Client: What surface does this minibinder cover? The target is a polymerase nucleotidyl transferase domain-containing protein from the Terrabacteria group.

Target: MTKAETETVKQLAIALPMNAIQSFCQRWQIAELSVFGSILRDDFNAESDVDFLYALKTNTRWRLSDLIDAEEELEKMLSRKVDLVGKTTIEQSHNWLRKQNILSSAKVIYEDE

Starting binder: SARLRRYFRKLKAADKLTEFKEWFYDVLDDFGQKSLNFIKKNIHLLPKELQDFVKDFAKENGQ

Consultant: It covers a mostly helical face, where the target's Leu64, Leu67 and Ile68 form a hydrophobic patch. Arg63 and several acidic residues border it, and the site extends to Thr89, Gln92 and Ser93. All structures and binding outcomes here are computed, not measured. Each binder mutant is compared with the reference, meaning the best design so far.

Client: If we change lysine 16 to threonine, do we lose affinity?

Consultant: Yes, predicted affinity falls. This loop lysine lies against the target's Gln92 and hydrogen-bonds to it, whereas threonine only grazes His94. Nearby binder residues also lose contacts with the target's Thr89 and Ser93.

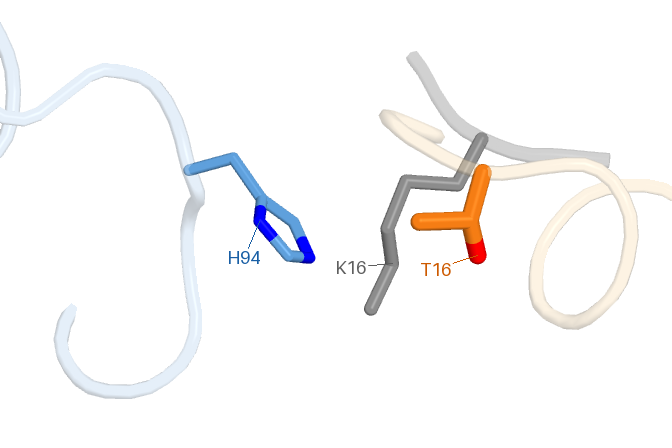
Lysine 16 to threonine near target His94, with the old binder overlaid on the new pose, the old side chain gray, the new one orange and the target blue. In every panel, a dashed line is a polar contact in that particular model; the text counts only contacts that most of the models share.

Client: Changing aspartate 26 to leucine would impair recognition. True?

Consultant: True, predicted recognition is severely impaired. From helix 2, Asp26 forms a salt bridge with the target's Arg63 and a hydrogen bond to its Leu64 backbone. Leucine can make neither, which may be why the mutant has no reliable pose.

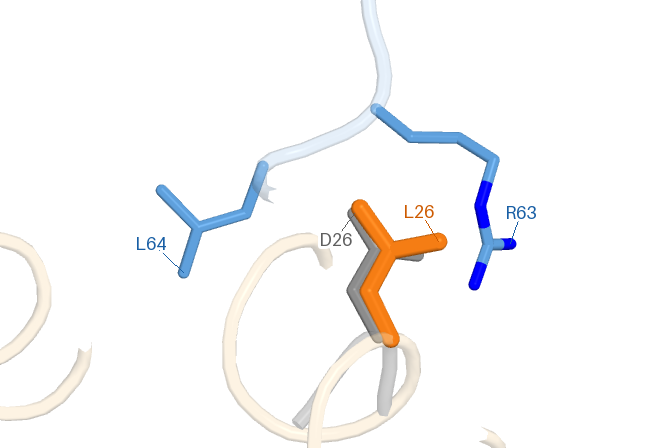
Aspartate 26 to leucine, overlaid on the reference pose beside target Arg63 and Leu64.

Client: Aspartate 30 to tyrosine: keep or toss, binding-wise?

Consultant: Toss; modelled binding is far worse. Asp30, one turn along helix 2, also pairs with the target's Arg63. Tyrosine removes the charge and adds bulk, and the binder's placement becomes uncertain.

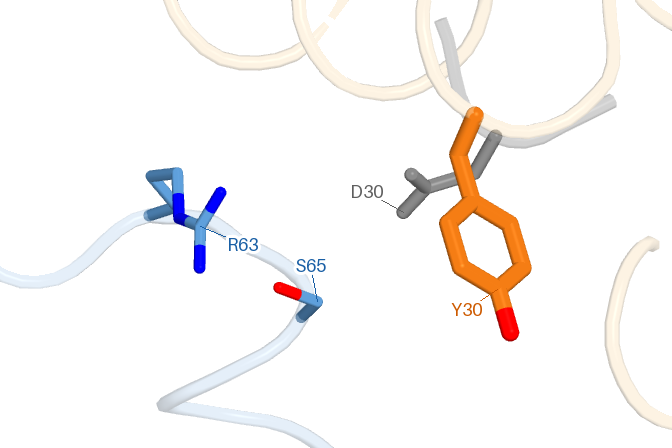
Aspartate 30 to tyrosine, with target Arg63 and Ser65.

Client: Is tyrosine 7 to phenylalanine affinity-enhancing, affinity-reducing or affinity-neutral?

Consultant: Affinity-reducing, by prediction. Either ring on helix 1 rests against the target's Leu64, Ser65 and Ile68, so the contacts don't explain why losing the hydroxyl matters.

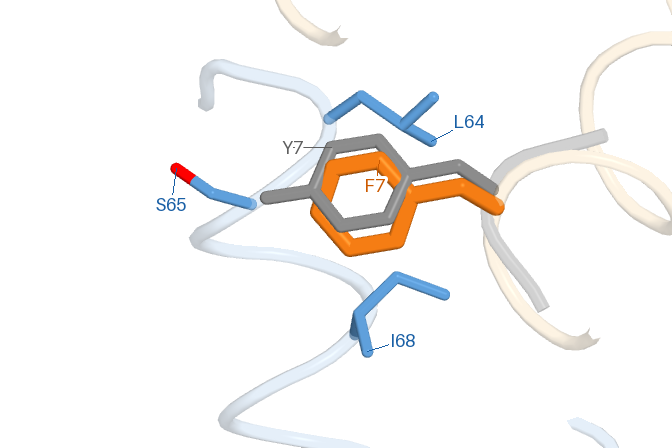
Tyrosine 7 to phenylalanine, with target Leu64, Ser65 and Ile68.

Client: How does arginine 6 to histidine affect recognition?

Consultant: Predicted recognition improves, and this mutant becomes the reference. On helix 1, arginine forms salt bridges with the target's Glu71, Glu72 and Glu75. Histidine instead hydrogen-bonds to the first two, and still lies against Ile68 and Glu72. The binder's Asp15 also gains contacts with the target's Thr89 and Ser93, so the benefit may be partly indirect.

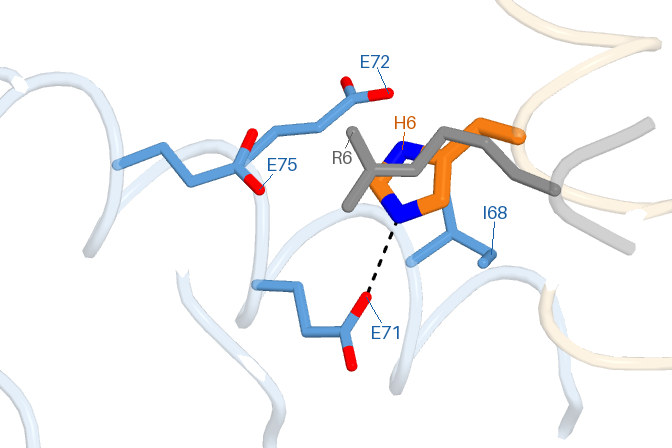
Arginine 6 to histidine, with target Ile68, Glu71, Glu72 and Glu75.

Client: If we change tryptophan 23 to lysine and phenylalanine 57 to tryptophan, do we lose affinity?

Consultant: Yes, computed affinity falls sharply. Trp23 on helix 2 covers the target's Leu64 and Leu67, while lysine reaches only Leu64 and brings charge to a hydrophobic patch. Position 57 on helix 4 has no lasting target contact either way. Lys23 is the likelier cause, but the substitutions aren't separated.

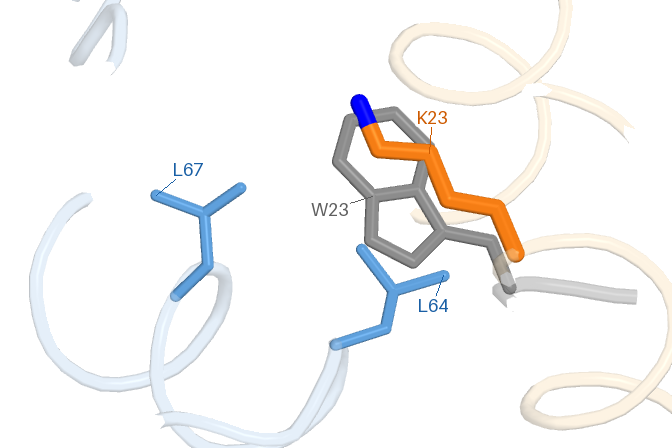
Tryptophan 23 to lysine, with target Leu64 and Leu67.

Client: Changing arginine 3 to methionine would impair recognition. True?

Consultant: True, predicted recognition is much poorer, with no dependable pose. Arg3 on helix 1 forms salt bridges with the target's Asp69 and Glu72. Methionine is long but uncharged, so the positive charge probably matters.

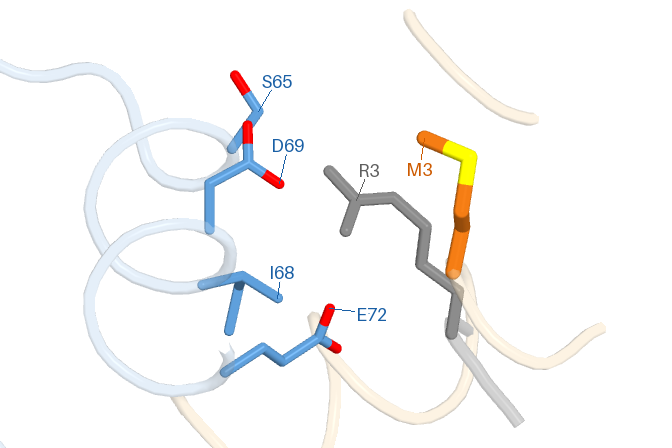
Arginine 3 to methionine, overlaid on the reference pose near target Asp69 and Glu72.

Client: Tryptophan 23 to phenylalanine: keep or toss?

Consultant: Toss; expected binding worsens greatly. The smaller ring retains the target's Leu64 but loses Leu67, plausibly leaving the patch less well covered. A new salt bridge from binder Arg9 to target Glu75 apparently cannot compensate.

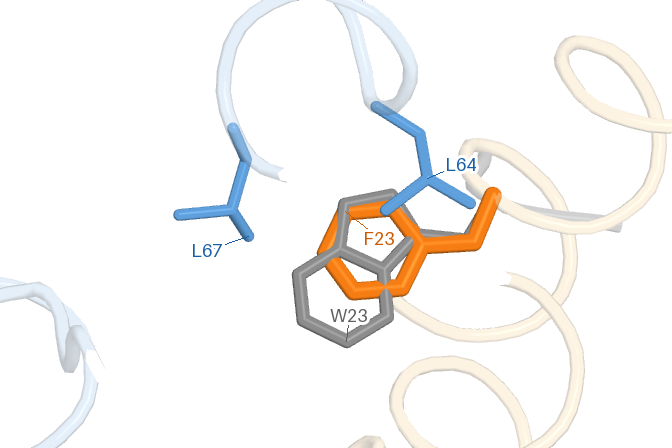
Tryptophan 23 to phenylalanine, with target Leu64 and Leu67.

Client: How would you categorise lysine 10 to tyrosine together with aspartate 30 to tyrosine?

Consultant: Strongly affinity-reducing in the prediction, with no trustworthy pose. Lys10 on helix 1 lies along the hydrophobic patch, pairs with the target's Glu71 and Asp83, and hydrogen-bonds to its Leu84 backbone. Losing that looks costly, but Tyr30 alone is very damaging in the starting design, so Tyr10's share is unknown.

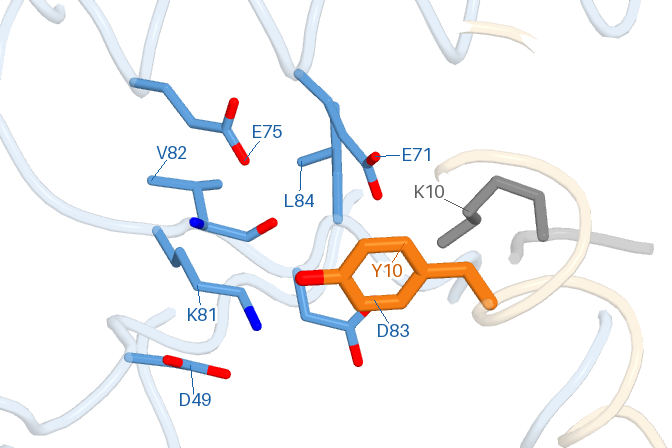
Lysine 10 to tyrosine, overlaid on the reference pose near target Glu71, Asp83 and Leu84.

Client: What does tyrosine 7 to glutamate do to recognition?

Consultant: Modelled recognition suffers badly, and no clear binding arrangement emerges. Glutamate removes the ring that covers the target's Leu64 and Ile68, and its negative charge probably suits neither those residues nor their acidic neighbours.

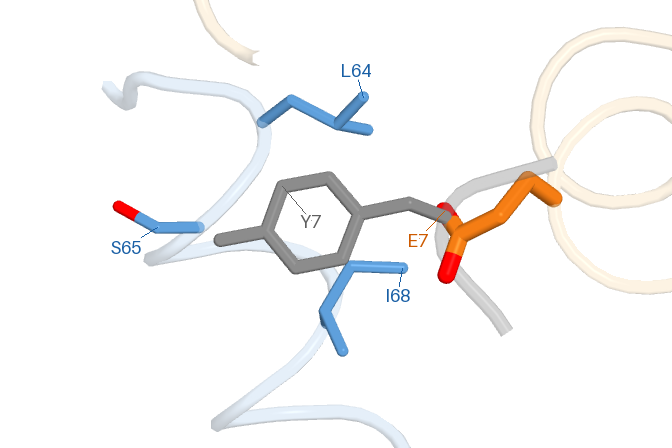
Tyrosine 7 to glutamate, overlaid on the reference pose beside target Leu64, Ser65 and Ile68.

Client: If we change arginine 3 to serine and tyrosine 7 to leucine, do we lose affinity?

Consultant: Yes, predicted affinity drops steeply, and the binder cannot be placed reliably. Serine cannot reproduce the salt bridges to the target's Asp69 and Glu72, and leucine lacks tyrosine's broad, flat surface. Either loss, or both, could be responsible.

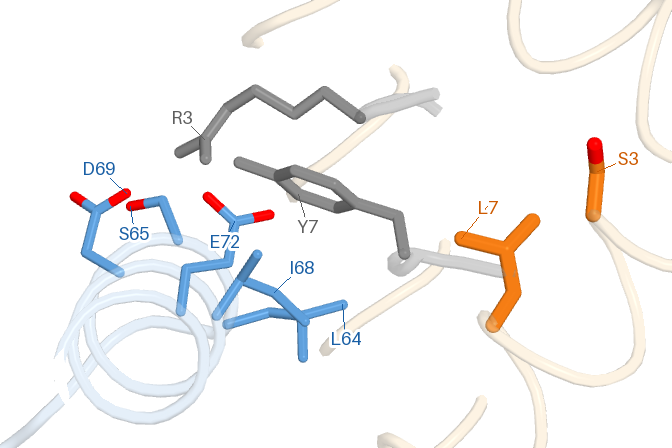
Arginine 3 to serine and tyrosine 7 to leucine, overlaid on the reference pose near target Leu64, Ile68, Asp69 and Glu72.

Client: Tryptophan 23 to phenylalanine plus leucine 50 to tyrosine would impair recognition. True?

Consultant: True, computed recognition is impaired. Phe23 again touches the target's Leu64 and misses Leu67. Neither residue at position 50, on helix 4, steadily engages the target, so the contacts don't explain why the loss is milder than with Phe23 alone.

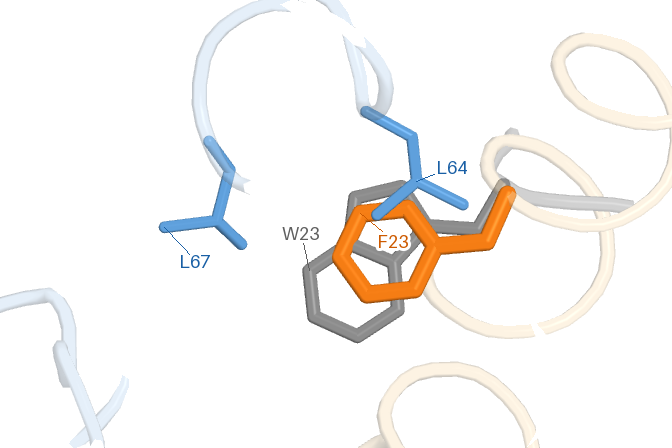
Tryptophan 23 to phenylalanine, beside target Leu64 and Leu67.

Client: Lysine 16 to threonine, now alongside His6: keep or toss?

Consultant: Keep; predicted binding improves, giving a reference with His6 and Thr16. Threonine trades lysine's hydrogen bond to the target's Gln92 for close contact with Thr89 and Gln92. The binder's Asp15 shifts from the target's Thr89 and Ser93 to touch Ile90 and form a salt bridge with Arg98. That rearrangement may explain why the same substitution helps here yet hurts the starting design.

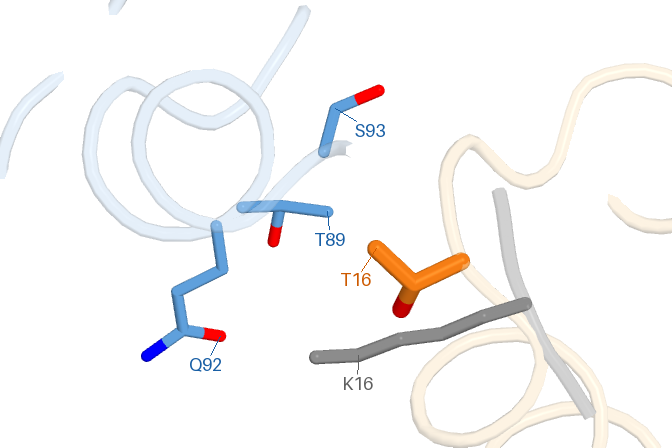
Lysine 16 to threonine, with target Thr89, Gln92 and Ser93.

Client: Which category fits aspartate 26 to phenylalanine: enhancing, reducing or neutral?

Consultant: Reducing; expected affinity is far lower and the pose is unresolved. Like leucine, phenylalanine cannot pair with the target's Arg63 or accept a hydrogen bond from its Leu64 backbone. Hydrophobic bulk seems a poor replacement for those polar links.

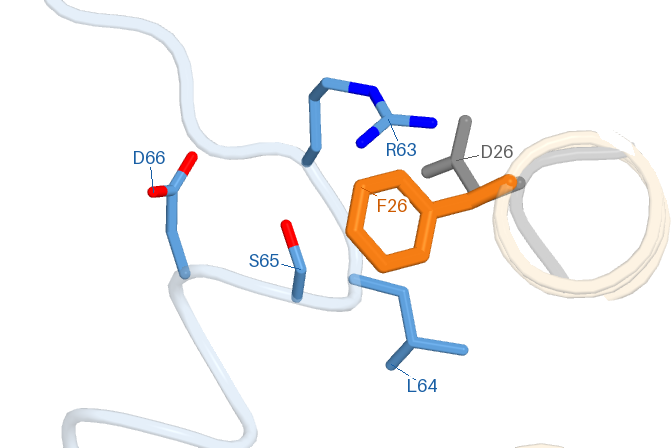
Aspartate 26 to phenylalanine, overlaid on the reference pose near target Arg63 and Leu64.

Client: Can you help me understand how tyrosine 7 to phenylalanine affects this reference?

Consultant: Predicted recognition suffers again. The ring still meets the target's Leu64, Ser65 and Ile68, so the preference for tyrosine holds in both backgrounds without a contact to account for it.

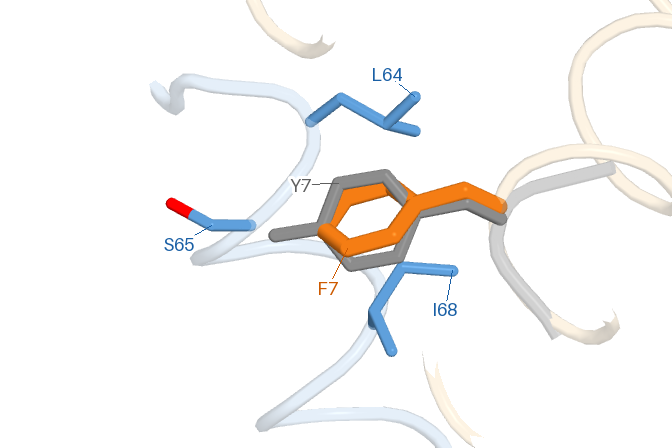
Tyrosine 7 to phenylalanine, beside target Leu64, Ser65 and Ile68.

Client: If we change aspartate 15 to serine, do we lose affinity?

Consultant: Yes, modelled affinity falls a long way. This loop aspartate touches the target's Ile90 and pairs with Arg98, while the short, neutral serine makes no persistent contact. That supports the idea that Asp15 contributes to the gain seen with Thr16.

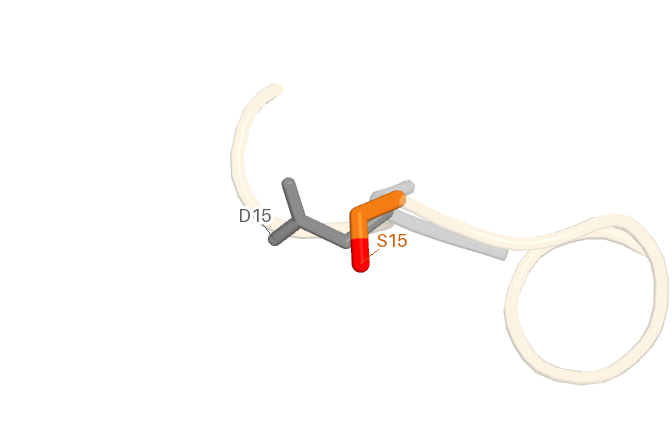
Aspartate 15 to serine, with the old binder overlaid on the new pose and no target residue close enough to draw.

Client: Histidine 6 to arginine plus valine 27 to threonine would impair recognition. True?

Consultant: Not true; predicted recognition improves, and both substitutions enter the reference. Arg6 replaces histidine's hydrogen bonds with salt bridges to the target's Glu71, Glu72 and Glu75. Position 27 on helix 2 only brushes the target's Leu64 before and after, and binder Asp29 loses its bridge to target Arg63. Arginine suits the acidic surface, yet histidine does better in the starting design, so neither substitution can take the credit alone.

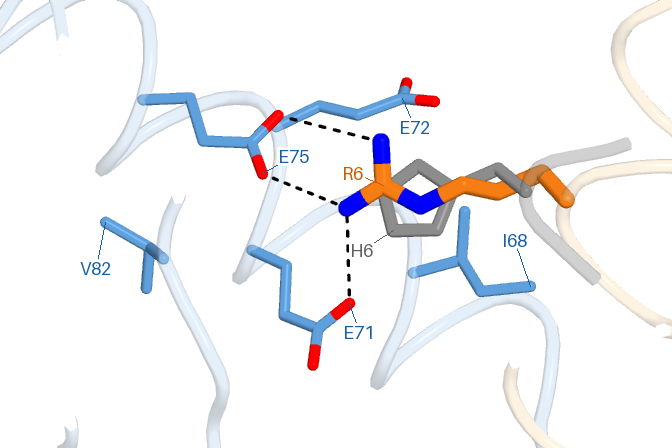
Histidine 6 to arginine, with target Ile68, Glu71, Glu72 and Glu75.

Client: Tryptophan 23 to phenylalanine on this reference: keep or toss?

Consultant: Either. Predicted binding is about the same, and the reference retains Trp23. Here phenylalanine reaches both Leu64 and Leu67 on the target, which may be why it is now tolerated. Binder Asp29 also regains its bridge to target Arg63.

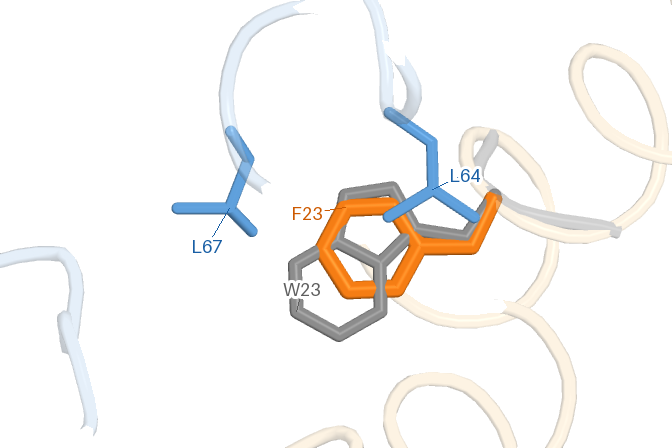
Tryptophan 23 to phenylalanine, near target Leu64 and Leu67.

Client: Which design is best overall?

Consultant: The one carrying lysine 16 to threonine and valine 27 to threonine, with arginine back at position 6. Its predicted binding is far better than the starting design's, and its interface is modelled with confidence.

Sequence: SARLRRYFRKLKAADTLTEFKEWFYDTLDDFGQKSLNFIKKNIHLLPKELQDFVKDFAKENGQ

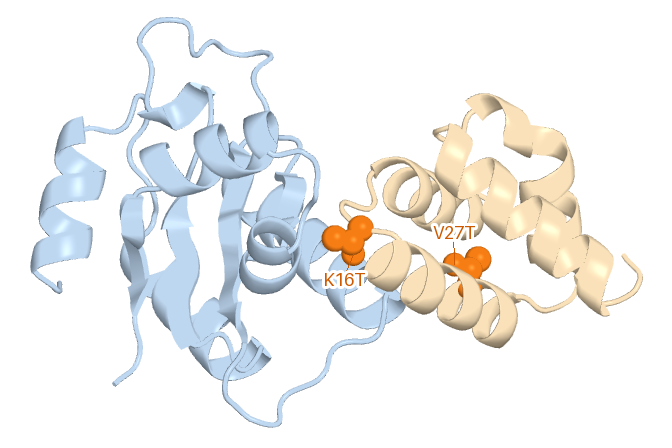
The whole final complex, with the target pale blue, the binder pale orange and the side chains that differ from the start as orange spheres.

Client: What does this target want from a binder?

Consultant: The predictions favour an aromatic centre surrounded by complementary charges. Binder Tyr7 and Trp23 cover the target's Leu64, Leu67 and Ile68. Tyrosine beats phenylalanine at position 7, and phenylalanine matches tryptophan at 23 only in the background where it reaches both leucines.

On helix 1, they favour Arg3 facing the target's acidic residues. Lys10 pairs with that region too, though it is never changed alone, and position 6 takes arginine or histidine depending on context. Elsewhere they favour negative charge: binder Asp26 and Asp30 against target Arg63, and binder Asp15 against target Arg98. A compact threonine at 16 helps where that last bridge forms.

Avoid neutralising Arg3 or these aspartates, putting charge into the aromatic centre, or assuming that a substitution behaves alike in every background.